Scientist: The target is a Cupin type-1 domain-containing protein from Acidobacteriota.

Target sequence: MPCGEQASTPPPGATPGGITHDSQTEGYVIVSGSGTLITGGHIVNGTSSAADSAVTKELNGPSCSGLIAGNDVVKRAVKTGDIIIIPAGVPHGWTDITDHVDYLSLRPSDHVLQAGYVHPAISKR

Starting minibinder sequence: MKLYRFVVHRNGEPVDNLVLADGEVGVAYAGPLAIELRADEEAGKLRVKVRADPNAPDKSAAGLTPRRMTLPLDADEYEHDLIRR

The two are predicted to dock like this:
């Protein structure tokens, strides 16, 4: 199932390997290693996670995977001890992992696994 | 009863998964490390201990002094955001 913006020619500089989670805010805690974390923007040419898959039901909730593009994309080097908040609906991915990066993802609520649920924090700016 | 899911990733891939109730202690593994976790709802904290895993084939963390950290338990309550989303 397609999701995100559809473009026959992706924008220059679009980054592969992005994902959004419709229902889940995550807290990353970097426990080992380093890398560049990419956040923000929007998904281009995405594919929705299958609603009946184990990944959707047990791990990520409804998700969209594709390219990350946009003017508000942020790339930041992270290292051990860094804490990153990734709100529901925000694209994210990795680049420039030279050796490894290990991180804990806090997933606080079983609501994130319900189709159509939108985390309150994403709508409260 | 509220359950807390903790997913350990290496290089963007999930490598371990724990589901804990308040007060339960679990251990997750990433490469040479063992990561001990306890949800403490009364304090509103996730309690974390990072130590070497003595059974890991990768011995690069051998001799590591265990590191303890205490973090907000609910991700929506994190006061510090190094990367805006």
């Amino acid at each position: 199932m397609p999701c995100g913006e559809q473009a026959s020619t992706p924008p220059p500089g679009a980054t592969p390997g992005g994902i959004t989670h419709d229902s889940q805010t995550e807290g990353y805690v970097i426990v080992s290693g380093s890398g560049t974390l990419i956040t923000g923007g929007h998904i281009v040419n995405g594919t929705s996670s299958a609603a009946d898959s184990a990944v959707t039901k047990e791990l990520n909730g409804p998700s969209c995977s594709g390219l990350i593009a946009g003017n508000d994309v942020v790339k930041r080097a992270v290292k051990t001890g860094d804490i990153i908040i990734i709100p529901a609906g925000v694209p994210h991915g990795w680049t420039d992992i030279t050796d490894h990066v290990d991180y804990l993802s806090l997933r606080p609520s079983d609501h994130v696994l319900q189709a159509g649920y939108v985390h309150p924090a994403i709508s409260k700016r | 009863m509220k359950l807390y899911r903790f997913v350990v990733h290496r290089n963007g891939e999930p490598v371990d998964n724990l589901v804990l109730a308040d007060g339960e202690v679990g251990v997750a593994y990433a490469g040479p490390l063992a990561i001990e976790l306890r949800a403490d709802e009364e304090a509103g904290k996730l309690r974390v201990k990072v130590r070497a895993d003595p059974n890991a084939p990768d011995k690069s963390a051998a001799g590591l002094t265990p590191r303890r950290m205490t973090l907000p338990l609910d991700a929506d309550e994190y006061e510090h955001d190094l990367i805006r989303r």

Colleague: All structures and binding effects here are model predictions, not experimental findings.

Scientist: Would N17S+L82V be a gain or a loss for binding to the target?

Colleague: A predicted gain. Binder N17 has no stable contact, and serine there only grazes target L59. Binder L82 rests against target D82, while the shorter valine touches both D82 and R76. Binder H80 also meets target P87. Either edit could be responsible, and both enter the parent sequence.

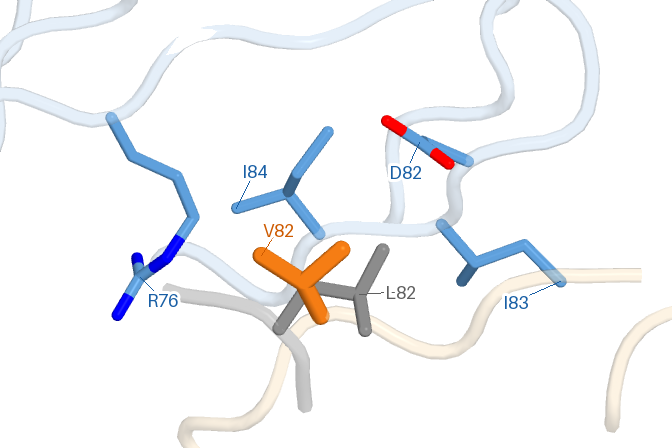
L82V is shown near target R76, D82, I83 and I84, with the old side chain gray, the new one orange and target residues blue. Throughout, dashed lines are the polar contacts of just the one model drawn; a bond that most other predictions lack is treated as absent in the text.

Scientist: Where does the F6V variant land relative to the parent sequence?

Colleague: Far above it in the predictions. In the binder's first strand, F6 lies against target L104 and L106, while valine keeps only L104. Binder Y4 now reaches L106, and binder V8 and I35 reach L104, although binder A30 and L37 lose contacts. Valine suits strands, and removing the bulky ring probably lets its neighbors settle around these leucines. F6V is carried forward.

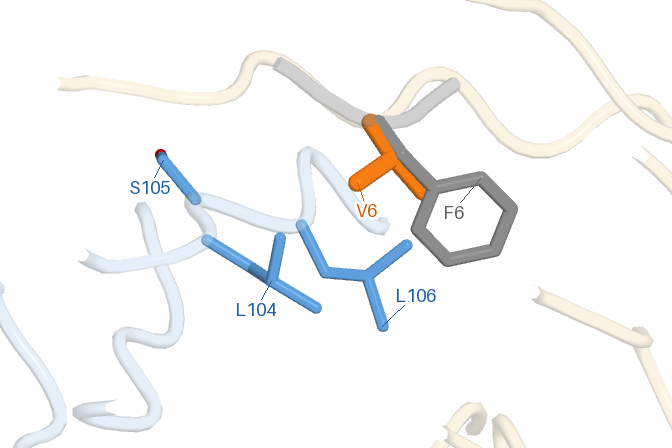
F6V is shown beside target L104, S105 and L106.

Scientist: Is L33Y+R84M likely to strengthen binding?

Colleague: No, it is predicted to weaken it greatly. In the binder's fourth strand, L33 brushes target S32 and D102, and tyrosine leans on S32. In the seventh strand, R84 has a backbone hydrogen bond with target I83, while methionine holds no lasting contact. The binder shifts, and its M69 leaves target V29. The blame can't be divided, and neither edit is kept.

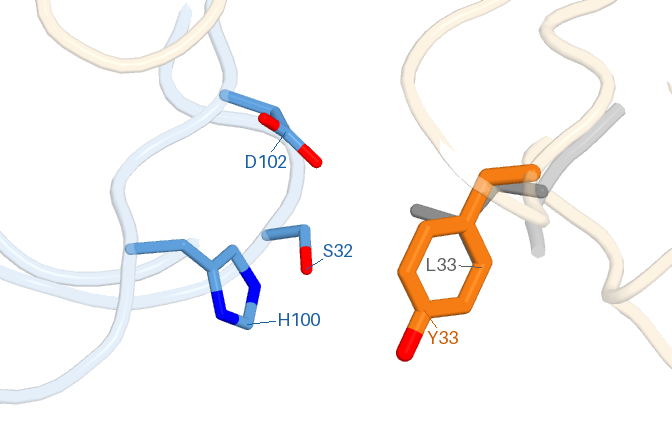
L33Y is shown with target S32, H100 and D102.

Scientist: In what direction, if any, would R10A+R85D move binding?

Colleague: Sharply downward, by prediction. Binder R10 touches target H100 and forms a salt bridge with D102, and alanine does neither. Binder R85 pairs with target D82, though it also sits near the like-charged K79. The variant adopts a different pose, with its D85 hydrogen bonding to target W94, Y103 and V101. Losing the charge pairs is a plausible cause, so the parent sequence keeps both arginines.

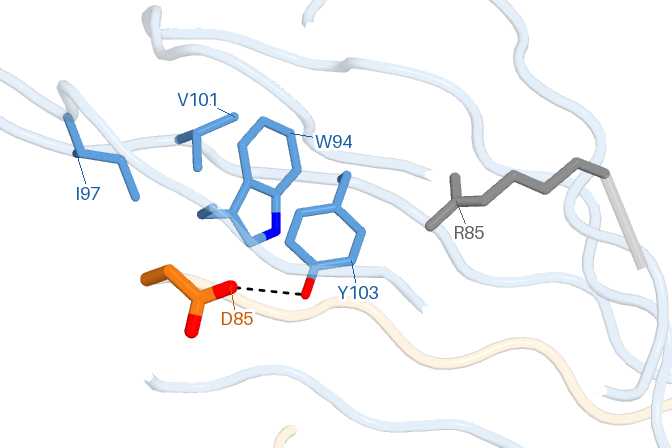
R85D is shown near target W94, I97, V101 and Y103, with the old binder overlaid on the new pose.

Scientist: Should S17P+R84K be avoided?

Colleague: Yes, predicted binding drops steeply. In the parent sequence, S17 has no stable contact and R84 bonds to the backbone of target I83. The variant has no reliable pose, so its contacts can't be read. Proline lacks a backbone NH and might disrupt the binder's second strand, but the lysine could also contribute.

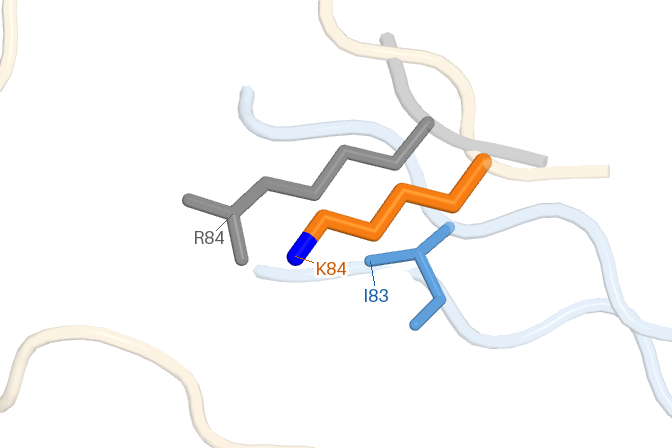
R84K is shown beside target I83.

Scientist: Should H9L+V82L go into the affinity-maturation round?

Colleague: No, it is expected to undermine binding severely. Leucine at binder position 9 keeps histidine's backbone bond and packing with target Y103. Binder V82 has a backbone bond to target I85, whereas the restored leucine lies against V29 and I83 instead. The pose moves, and binder V8, R67 and M69 lose contacts. The larger side chain at 82 may displace the binder, though this pair doesn't isolate it.

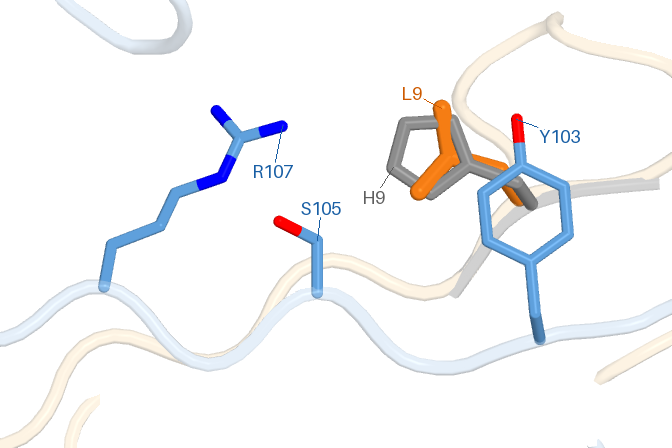
H9L is shown with target Y103, S105 and R107.

Scientist: Would P72Q+D81E be a gain or a loss?

Colleague: A large predicted loss. Binder P72 skims target I83 and L106, and glutamine makes no stable contact. Binder D81 and its replacement both only brush the target around I85. Binder L71 loses target Y28, while binder L73 gains L106. These small changes don't explain such a drop, and the pair is left out.

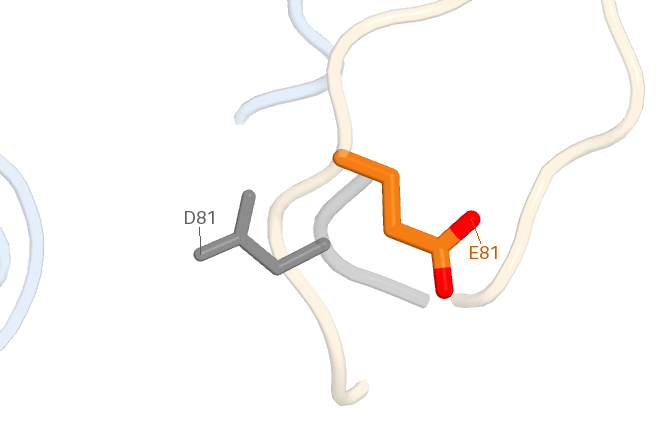
D81E is shown with the old binder overlaid on the new pose and no target residue near enough to draw.

Scientist: Where does L71M land relative to the parent sequence?

Colleague: Far below it, as modelled. In the binder's sixth strand, L71 nestles among target G27, Y28, V29, I83 and L106. Methionine holds none of these, and the binder shifts, its Y4 leaving target L106 and its Y78 leaving I85. This largely hydrophobic patch seems to prefer leucine's branched shape to a longer, more flexible chain. L71 stays.

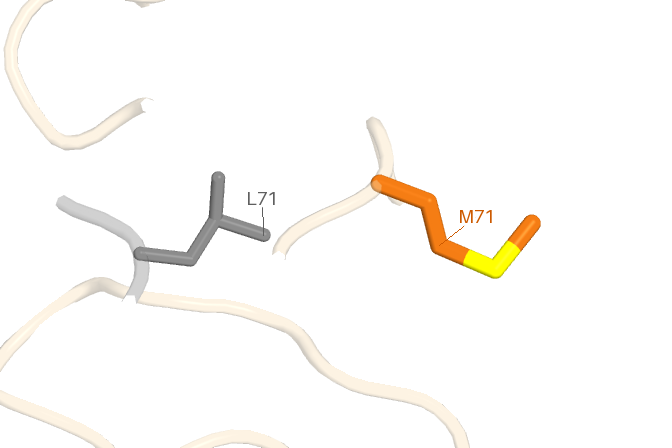
L71M is shown with the old binder superposed on the new pose and no target residue within drawing range.

Scientist: Is A61G+H80V likely to strengthen binding?

Colleague: No, it is expected to weaken it considerably. Both positions are in binder loops. Position 61 has no stable target contact with either residue. H80 grazes target I85 and P87, while valine sits against V29 in a shifted pose, and binder M69 loses V29. Valine may draw its loop out of place, or glycine may loosen the fold. Neither is kept.

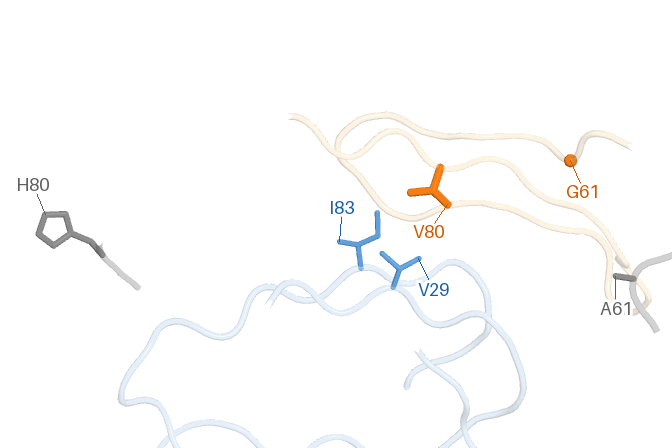
H80V and A61G are shown with target V29 and I83, the old binder overlaid on the new pose.

Scientist: In what direction, if any, would M69Y move binding?

Colleague: Predicted binding stays about where it is. In the binder's sixth strand, M69 covers target V29 and V31. Tyrosine keeps V29 and trades V31 for G81, while binder V8 and I35 lose target L104. The site appears to have room for a ring without rewarding it, so the parent sequence retains methionine.

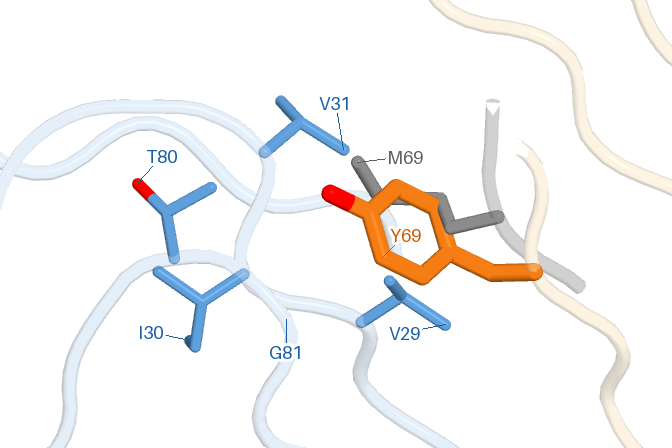
M69Y is shown with target V29, I30, V31, T80 and G81.

Scientist: Should L37I be avoided?

Colleague: Yes, modelled binding falls a long way. In the binder's fourth strand, L37 only grazes target L104, and isoleucine presses against it more fully. But the pose shifts, and binder L71 loses target Y28 and I83. Branching closer to the backbone may improve one local contact at the expense of that larger patch.

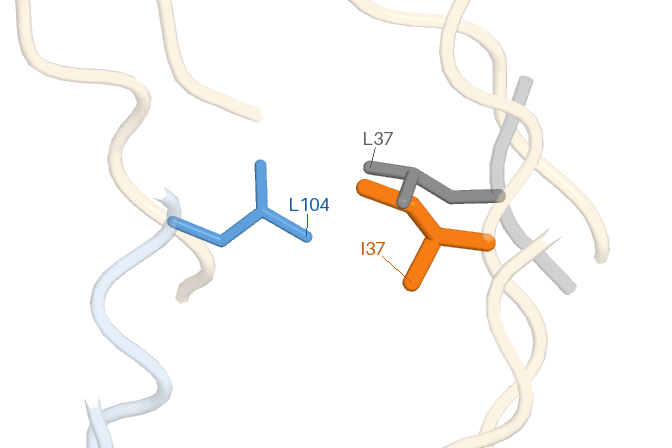
L37I is shown beside target L104.

Scientist: Should R5V+H9I go into the affinity-maturation round?

Colleague: No, the predictions say it badly undermines binding. Binder R5 hydrogen bonds to the backbone of target E58, which valine's side chain cannot do, although the backbone pairing with target R107 survives. Isoleucine at binder position 9 keeps the contacts with target Y103. The binder shifts, and its Y4, R67 and M69 lose contacts. The missing E58 bond may matter, but both variants replacing H9 fare poorly, so that edit remains suspect too.

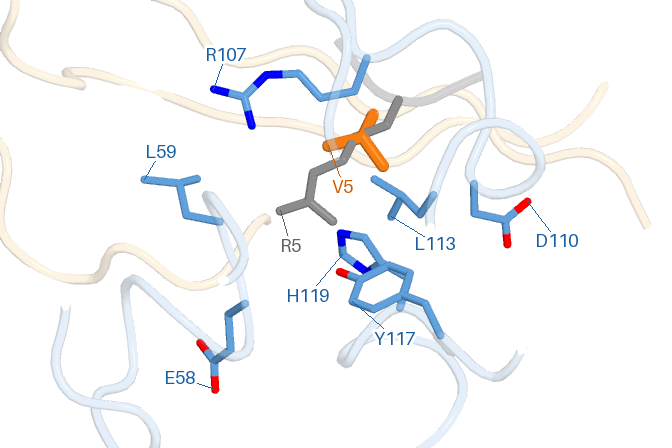
R5V is shown with target E58, L59, R107, D110, L113, Y117 and H119.

Scientist: Would L73Y be a gain or a loss?

Colleague: A heavy loss, by prediction. Binder L73 sits in a loop, lightly touching target L106 and P108, and tyrosine finds no stable contact. The pose shifts, with binder V6 and V82 replacing Y4 on target L106, and binder M69 leaving target V29. The ring may be too large for the original arrangement, so leucine stays.

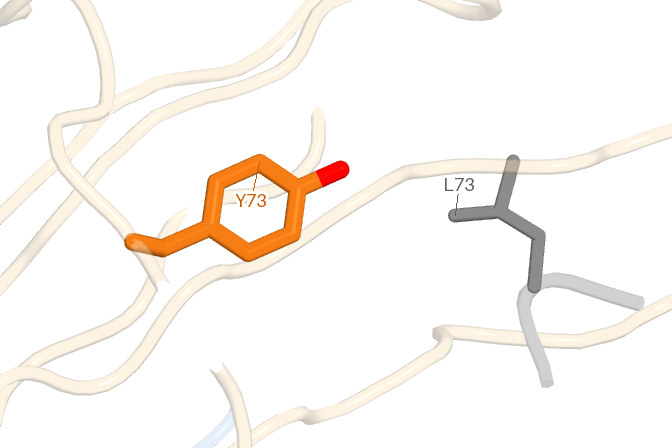
L73Y is shown with the old binder laid over the new pose and no target residue close enough to draw.

Scientist: Where does N11Q+V19H land relative to the parent sequence?

Colleague: Below it in the predictions. Binder N11, in the loop after the first strand, touches target I97 and H100 and bonds to the V101 backbone through both its backbone and side chain. The longer glutamine redirects the side-chain bond to the backbone of target D99. Binder V19 has no stable contact, while histidine reaches target L113 and Y117. Binder Y4 loses target L106. Asparagine's shorter reach may fit better, but the edits aren't separated, and both are dropped.

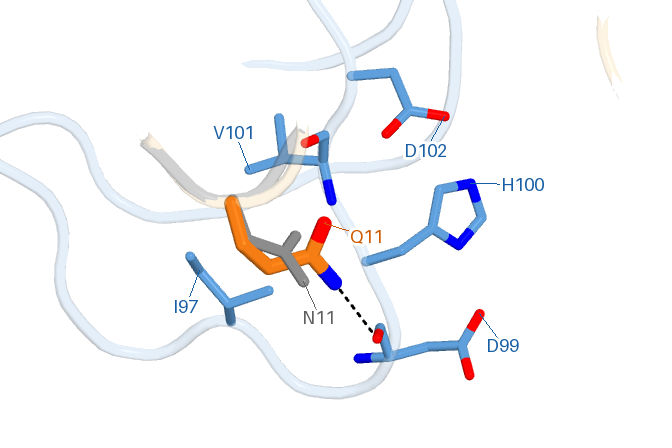
N11Q is shown with target I97, D99, H100, V101 and D102.

Scientist: Is A30V+I35L likely to strengthen binding?

Colleague: Yes, it is predicted to. In the binder's third strand, A30 just reaches target D102, and valine rests firmly against it. In the fourth, I35 contacts target L104, while leucine turns to V31. Binder S17 and V19 gain hydrogen bonds to the backbones of target H119 and G116, although binder V8 and R67 lose contacts. The pair may seat the sheet better, with neither edit earning the credit alone. Both join the parent sequence.

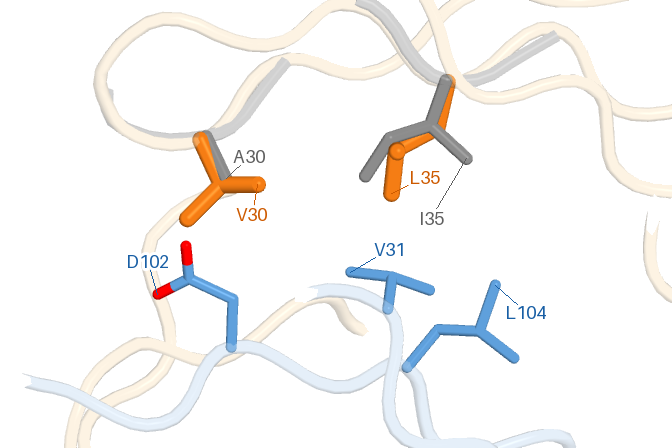
I35L and A30V are shown with target V31, D102 and L104.

Scientist: In what direction, if any, would V8L move binding?

Colleague: Essentially none is predicted. In the binder's first strand, V8 skims target Y103 and L104. Leucine sits more closely on L104, and binder Y4 and L37 gain contacts. However, binder P14 leaves target I122, and the bonds to target H119 and G116 disappear. The changes seem to cancel, so V8 stays.

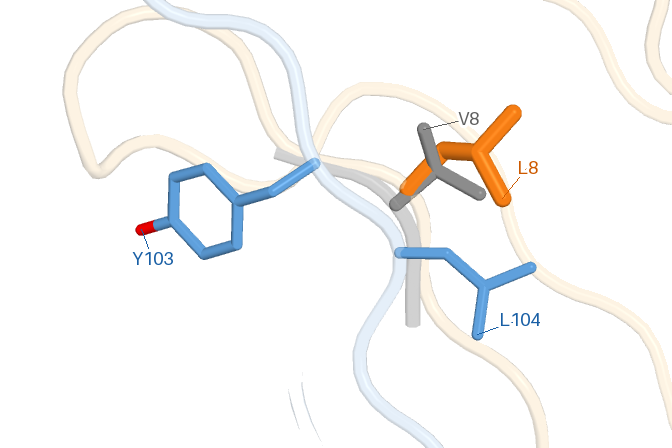
V8L is shown beside target Y103 and L104.

Scientist: Which design comes out best overall?

Colleague: The one carrying F6V+N17S+A30V+I35L+L82V. It is predicted to bind far better than the start, with a confidently modelled interface.

Final sequence: MKLYRVVVHRNGEPVDSLVLADGEVGVAYVGPLALELRADEEAGKLRVKVRADPNAPDKSAAGLTPRRMTLPLDADEYEHDVIRR

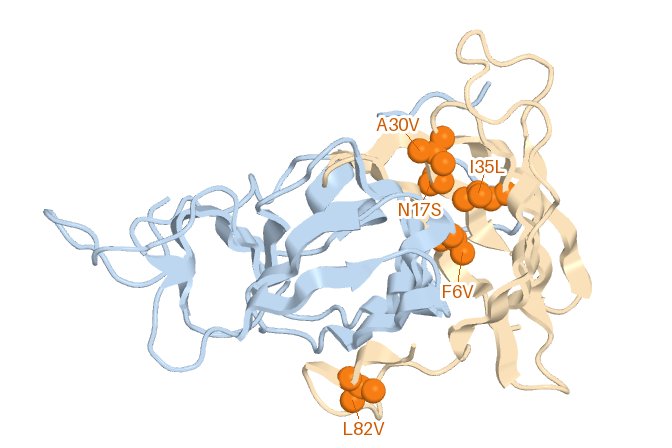
The final complex is shown with the target pale blue, the binder pale orange and side chains that differ from the start as orange spheres.

Scientist: What does this target want from a binder?

Colleague: The predictions favor a strand that pairs with the target's backbone, with binder L3, R5, V7, H9 and N11 running along target S109, R107, S105, Y103 and V101. Binder V19 and R84 add backbone pairing on either side.

They also favor well-fitted hydrophobic side chains. The clearest cases are a compact valine at binder position 6, facing target L104, and leucine at 71, among target V29, I83 and L106. Binder positions 37 and 73 do better with leucine than with the alternatives tried. Position 69 accepts methionine or tyrosine, and position 8 valine or leucine.

Evidence from paired edits is less certain. It supports binder S17, V30, L35 and V82, keeping binder R10 and R85 opposite target D102 and D82, and preserving the side-chain hydrogen bonds of binder R5 and N11. The predictions argue against rings at binder positions 6 and 73, and against gaining a local contact at the cost of the packing around target V29 and L106.